# A helical minibinder against a Fic family protein

The site on this Fic family protein poses a problem of mixed chemistry. A helical stretch displays a proline and a tyrosine ring close to acidic and basic side chains, and a nearby loop adds serines, prolines and a lysine. A binder has to cover the nonpolar surfaces while leaving the polar groups with partners or access to water.

Target sequence: FKIQNSKDGYNQQKQTTEMVEGVSGGVTEQVTEQVGRLLKAVDEQEINSQEIMKQLGLSHRPTFLYDYLQPSIKQGLLEMKYPDSPKSPKQKYRLSDKARKLKIEN

Starting binder, 80 residues: SEEEDLEMLEKIASMVVDLILTIIEGIKEGESEKKIKKKIKKMAKEYISYLNNKLKEVENEDLKKIIRIAIKILKAIVNL

Structure prediction before any mutation:
């Protein structure tokens, strides 16, 4: 099933993705459409933010950082290669094991 | 919703953190004051654009006030 904010009928950026009925730990993870797109773009790769932005078709950095990247990391779905240096110019991102489990059960 | 309002506040706080980190990393990398200043002005301009767009979506009046204050501060940074 899906969780939607029905009062924002035109705001697709607030739309959550489908919840999965999988029973790993009994918790269904909800993700926004933006987070879902980011996870799909990263897939099985380890890539930098510029490449992720390119695949998403995004050029506005705050939109990417705060609507896509930050929520993905906060939910434990995306991992930094260098977590102690978040702003590193060499930074890369990959799907976490949690995100991989979510893909399998979806 | 209250959860969406909290997420917006967290994004604003993250903008402040990212500005500070940009300054700190610039200093660590030996960048000139002029170069660091140029970076934070560019970030501030982009944040203003983002926040103005989000202001159209926010319904919470207290949150709108916070966003407007953040925009005012960012405009001051742009004019440094």
């Amino acid at each position: 099933f899906k969780i939607q904010n029905s009062k924002d009928g035109y705001n697709q950026q607030k739309q959550t993705t489908e919840m999965v009925e999988g029973v790993s730990g009994g918790v269904t993870e909800q993700v926004t459409e933006q987070v879902g797109r980011l996870l799909k773009a990263v897939d099985e790769q380890e890539i930098n933010s510029q490449e992720i932005m390119k695949q998403l078709g995004l050029s506005h950095r705050p939109t990417f950082l705060y609507d896509y990247l930050q929520p993905s990391i906060k939910q434990g779905l995306l991992e930094m290669k260098y977590p102690d240096s978040p702003k590193s110019p060499k930074q890369k991102y990959r799907l976490s094991d949690k995100a991989r489990k979510l893909k399998i059960e979806n | 919703s209250e959860e969406e309002d909290l997420e917006m506040l967290e994004k604003i706080a993250s903008m402040v953190v990212d500005l500070i980190l940009t300054i700190i990393e610039g200093i660590k990398e030996g960048e000139s004051e002029k170069k660091i200043k140029k970076k934070i002005k560019k970030m501030a301009k982009e944040y203003i654009s983002y926040l103005n767009n989000k202001l159209k979506e926010v319904e919470n009046e207290d949150l709108k006030k916070i966003i407007r204050i953040a925009i005012k501060i960012l405009k001051a940074i742009v004019n440094l």

All structures and effects on binding here are estimates from computational modelling, and none has been measured. Each step applies one or two swaps to the best design so far and is compared with that design.

At the outset, binder helix 1 runs past the target's Tyr66, Asp67, Gln70 and Lys74 and reaches its loop at Lys87. Binder helix 2 faces the target's His60, Pro62, Thr63, Tyr66 and Asp67.

## The two helices and the binder's N-terminus

Step 1 pairs Tyr50Trp in helix 2 with Glu59Asp in a binder loop, and is predicted to destabilize the complex. Tyr50 lies against the target's His60, Pro62, Thr63 and Asp67 and hydrogen-bonds to Asp67, while Glu59 has no lasting contact. The variant cannot be placed reliably, and the effects of the two swaps cannot be separated here.

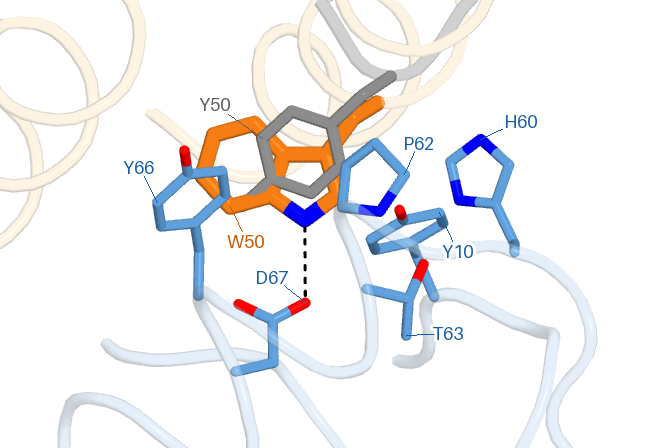
Tyr50Trp near target His60, Pro62, Thr63, Tyr66 and Asp67, with the old side chain gray, the new one orange and target residues blue. Only one of the repeated predictions is pictured each time, with dashes for its possible hydrogen bonds; the text follows the consensus of the predictions, so the two can differ.

In step 2, Ser14Lys in helix 1 is expected to destabilize the complex. The serine rests on target Tyr66 and hydrogen-bonds to Gln70. Lysine touches both but loses the bond, and the binder shifts, bringing its Ser49 against target His60. A long, charged side chain may fit poorly where the helices approach closely.

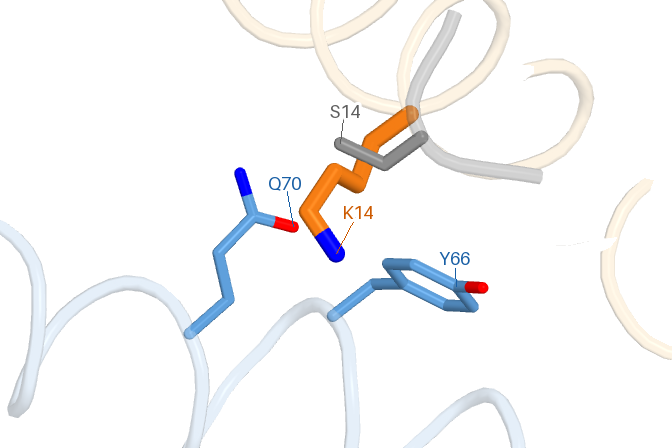
Ser14Lys with target Tyr66 and Gln70.

Step 3, Glu4Lys, leaves predicted stability about the same. Near the start of helix 1, the glutamate only grazes target Asn5 and Lys14, and the lysine grazes target Lys14 and Thr16 in a shifted pose. Such glancing contacts probably make charge unimportant here. Glu4 stays.

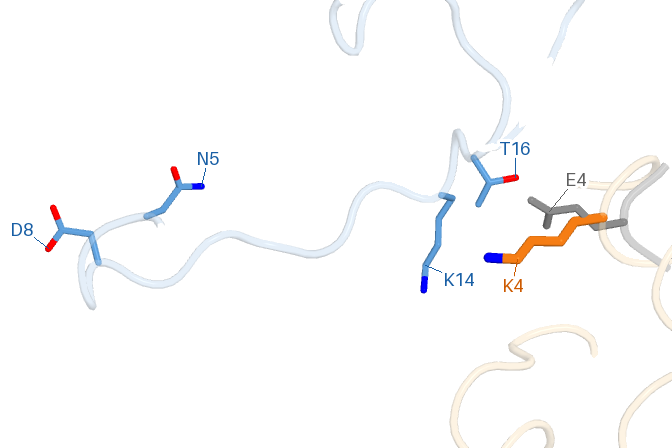
Glu4Lys with target Asn5, Asp8, Lys14 and Thr16.

Glu4Asp, in step 4, is also predicted to be neutral and is not kept. The pose moves and the shorter acid has no regular contact with the target, which suggests that the original contacts contribute little.

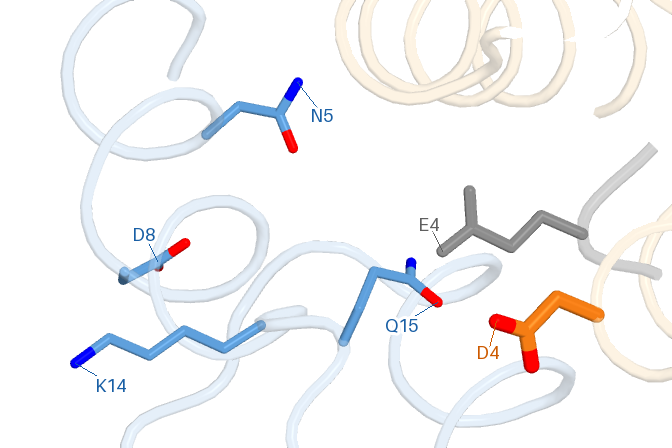
Glu4Asp with target Asn5, Asp8, Lys14 and Gln15.

## Around target Pro62 and Tyr66

Step 5 combines Ser14Asp with Tyr50Trp, and the model predicts a destabilized complex. Both original residues form hydrogen bonds, Ser14 to target Gln70 and Tyr50 to target Asp67. No dependable pose emerges to show what replaces these, and either swap could be responsible.

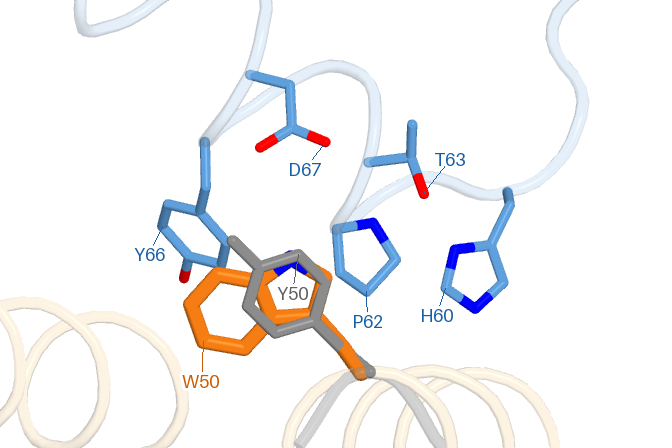
Tyr50Trp with target His60, Pro62, Thr63, Tyr66 and Asp67.

Glu46Lys, in step 6, is predicted to destabilize the complex severely. Glu46 in helix 2 sits against target Pro62, and the lysine variant has no trustworthy pose. The target's Arg61 is nearby, so a positive charge may be unwelcome, although the glutamate shows no salt bridge to it.

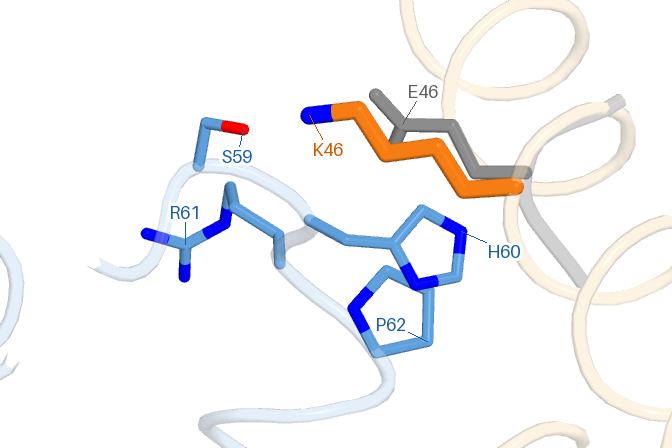
Glu46Lys laid onto the earlier design's pose, with target Ser59, His60, Arg61 and Pro62.

Step 7 makes Tyr50Trp alone, which destabilizes the modelled complex. Tryptophan keeps all of the tyrosine's partners, including a hydrogen bond to target Asp67, and adds target Tyr66. The contacts do not explain the loss, though a shift in pose suggests that the larger ring is awkward to accommodate.

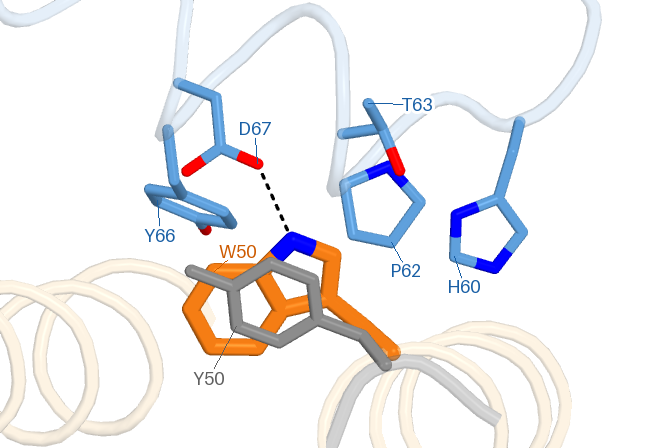
Tyr50Trp among target His60, Pro62, Thr63, Tyr66 and Asp67.

For step 8, Asp18Phe, the prediction is strong destabilization. Asp18 in helix 1 hydrogen-bonds to target Tyr66, and with phenylalanine the binder's placement becomes uncertain. A bulky ring that cannot accept this bond plausibly both crowds the tyrosine and deprives its hydroxyl of a partner.

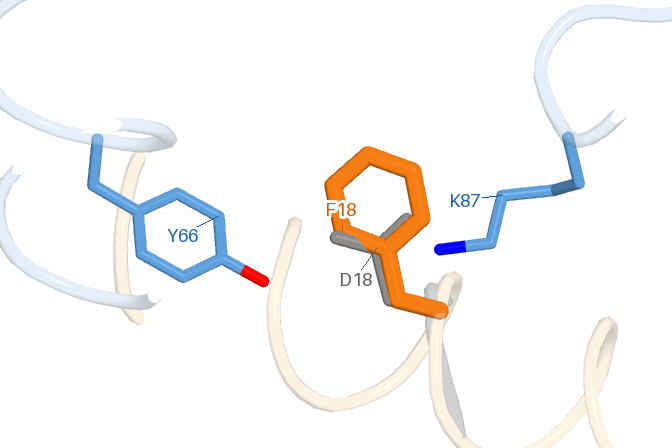
Asp18Phe laid onto the earlier design's pose, with target Tyr66 and Lys87.

Step 9, Tyr47Val, is predicted to stabilize the complex. Tyr47 in helix 2 presses on target Pro62 and Tyr66 and hydrogen-bonds to the latter, whereas valine only brushes them. The binder repositions, so removing the ring may let the rest of the interface seat better, outweighing the lost bond. This variant becomes the best design so far.

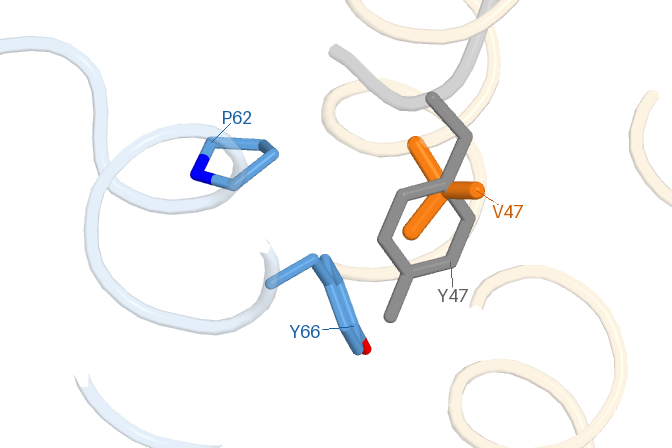
Tyr47Val with target Pro62 and Tyr66.

Step 10 brings Met15Ile and Glu29Gln, both in helix 1, and a large predicted stabilization. Isoleucine lies on target Tyr66, as methionine does. Gln29 meets target Pro89, where the glutamate has no persistent contact, and binder Tyr50 now also reaches Tyr66. A less flexible hydrophobe on the ring and a neutral amide by the proline could each help, but neither is tested alone. Both swaps are carried forward with Val47.

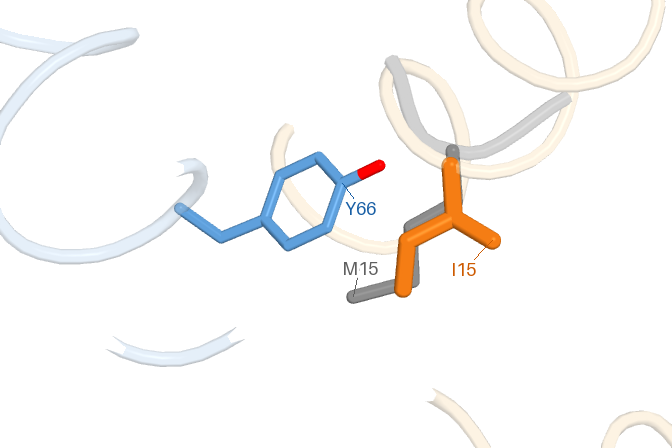
Met15Ile with target Tyr66.

## Helix 2 and the patch from target His60 to Asp67

In step 11, Met43Glu with Tyr50Phe makes little difference to predicted stability. Phenylalanine still covers target Pro62, Thr63, Tyr66 and Asp67, but gives up His60 and the hydrogen bond to Asp67. Glu43 skims target Lys87, where methionine has no steady partner. Binder Asp18 loses its salt bridge to Lys87, and binder Glu25 leaves Pro89. The ring may matter more than its hydroxyl, unless the swaps offset each other. Neither is adopted.

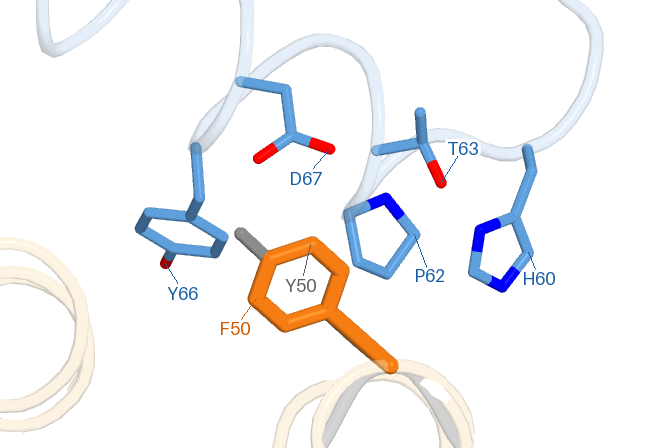
Tyr50Phe, with the old binder laid onto the new pose, beside target His60, Pro62, Thr63, Tyr66 and Asp67.

Step 12, Tyr50Ala, is expected to destabilize the complex greatly. Tyrosine spans the target patch from His60 to Asp67, and with alanine no convincing pose is found. A methyl group presumably cannot cover that surface.

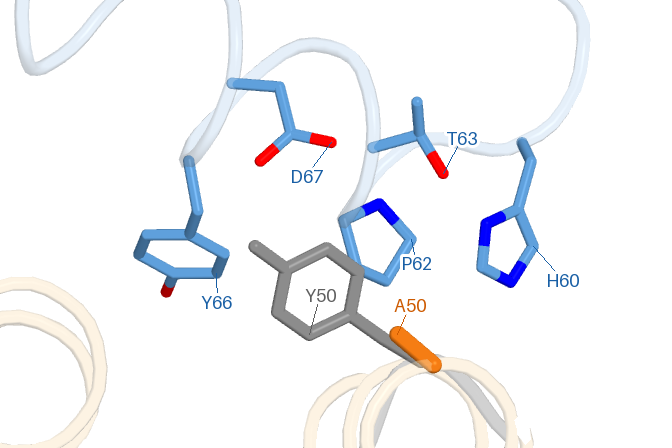
Tyr50Ala laid onto the earlier design's pose, with target His60, Pro62, Thr63, Tyr66 and Asp67.

Predicted stability falls with Glu46Arg in step 13. Arginine keeps the contact with target Pro62 and gains a backbone hydrogen bond with target His60, but binder Tyr50 loses its hold on that histidine. Together with the lysine result, this suggests that long, positive side chains suit position 46 poorly.

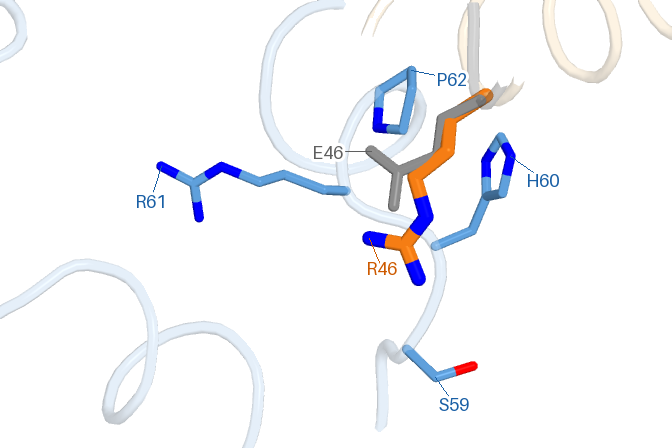
Glu46Arg with target Ser59, His60, Arg61 and Pro62.

Step 14 joins Ile15Arg to Tyr50His and sharply destabilizes the predicted complex. Both original side chains touch target Tyr66, and the variant has no reliable pose. A charge at 15 and a smaller, more polar ring at 50 could each disturb that packing, so their shares are unknown.

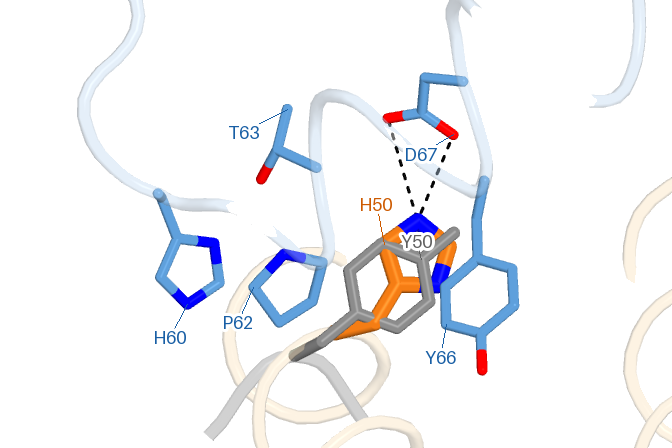
Tyr50His with target His60, Pro62, Thr63, Tyr66 and Asp67.

## The flanks of helix 1 and the region of target Asp67

Glu10Asp, in step 15, is predicted neither to stabilize nor to destabilize the complex appreciably. The shorter acid keeps the salt bridge to target Lys74 but no longer lies along that side chain, and binder Tyr50 loses target His60. Length seems unimportant as long as the charges pair. Glu10 is retained.

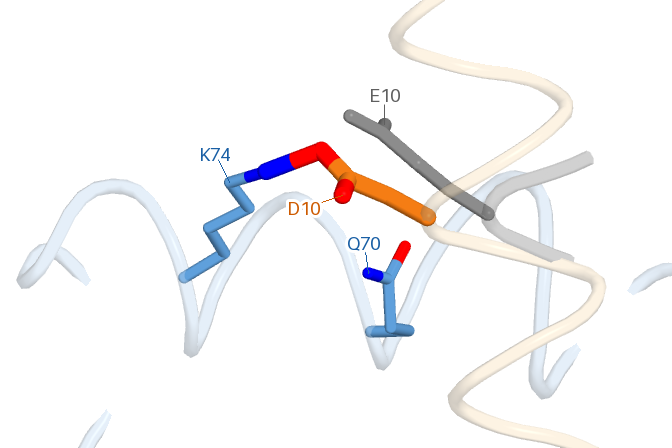
Glu10Asp with target Gln70 and Lys74.

Step 16, Glu3His with Glu25Thr, is predicted to be heavily destabilizing. Position 3 has no sustained target contact in either form. Glu25 extends across target Lys87, Ser88 and Pro89, whereas threonine scarcely reaches Lys87, and binder Lys28 loses its hydrogen bond to target Ser85. A loosened grip on this loop is the likelier cause, though Glu25Thr is not tested alone.

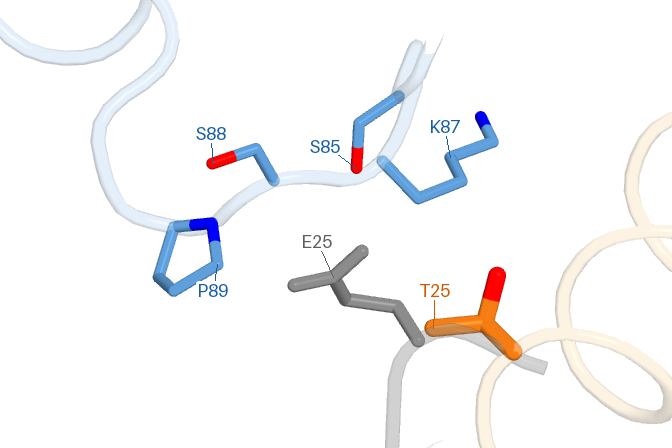
Glu25Thr with target Ser85, Lys87, Ser88 and Pro89.

With Glu7Met in step 17, computed stability is essentially unchanged. The glutamate has no regular target partner and methionine just skims target Thr32, probably burying too little surface to matter. The swap is dropped.

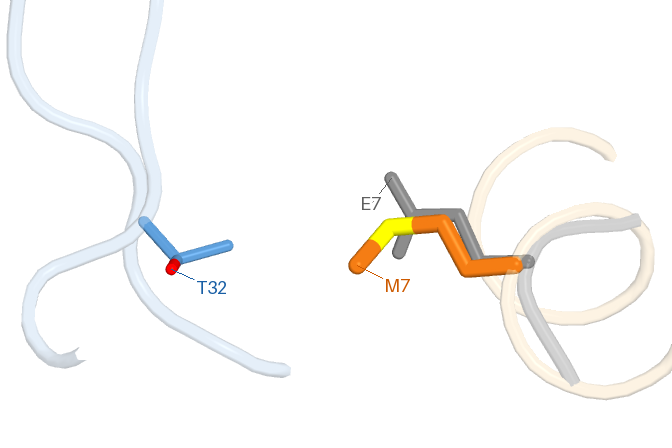
Glu7Met, with the old binder laid onto the new pose, beside target Thr32.

Step 18 couples Tyr50Trp with Lys54Leu, and a major destabilization is predicted. Tyr50 and Lys54 both engage target Asp67, through a hydrogen bond and a salt bridge respectively, and the variant cannot be positioned with confidence. Leucine cannot pair with the acid, which may compound the cost seen for tryptophan alone on the starting design.

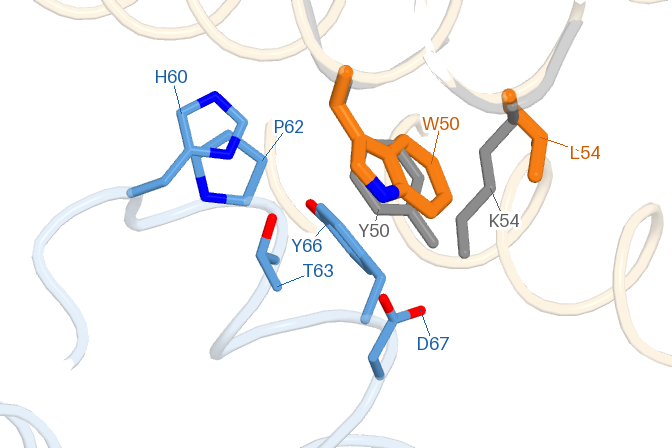
Tyr50Trp and Lys54Leu laid onto the earlier design's pose, with target His60, Pro62, Thr63, Tyr66 and Asp67.

## The whole interface

The best design overall comes from step 10 and carries Met15Ile, Glu29Gln and Tyr47Val. Its complex is predicted to be far more stable than the starting one, and its interface is modelled with confidence.

Final sequence: SEEEDLEMLEKIASIVVDLILTIIEGIKQGESEKKIKKKIKKMAKEVISYLNNKLKEVENEDLKKIIRIAIKILKAIVNL

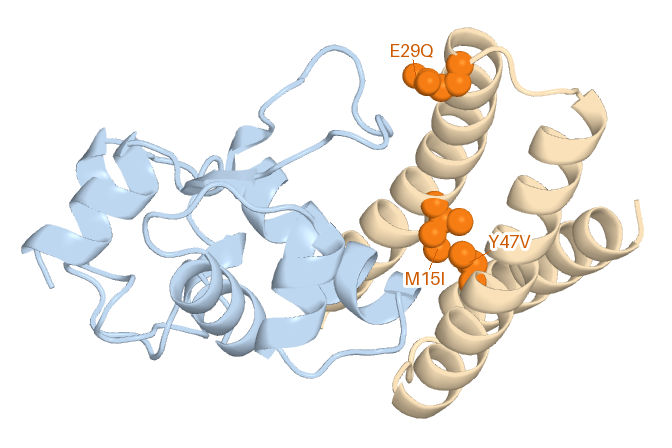
The final complex, with the target pale blue, the binder pale orange and the side chains that differ from the start as orange spheres.

The predictions favor a binder that surrounds target Tyr66 and covers the patch beside Pro62. That means a six-membered aromatic ring at binder position 50, a small residue such as serine at 14, a hydrophobe such as isoleucine at 15, and a hydrogen-bonding aspartate at 18. At 47, compact valine is preferred to tyrosine despite making less contact.

Around this center, the favored design pairs charges: an acid at 10 with target Lys74, Asp18 with target Lys87, and Lys11 and Lys54 with target Asp67, although neither lysine is tested alone. Binder Leu21, Glu25, Lys28 and Gln29 line the target loop from Ser85 to Pro89, where a long side chain at 25 appears useful. Positions 4 and 7 tolerate the swaps tried.

The predictions argue against tryptophan or alanine at 50, lysine at 14, phenylalanine at 18, and lysine or arginine in place of Glu46.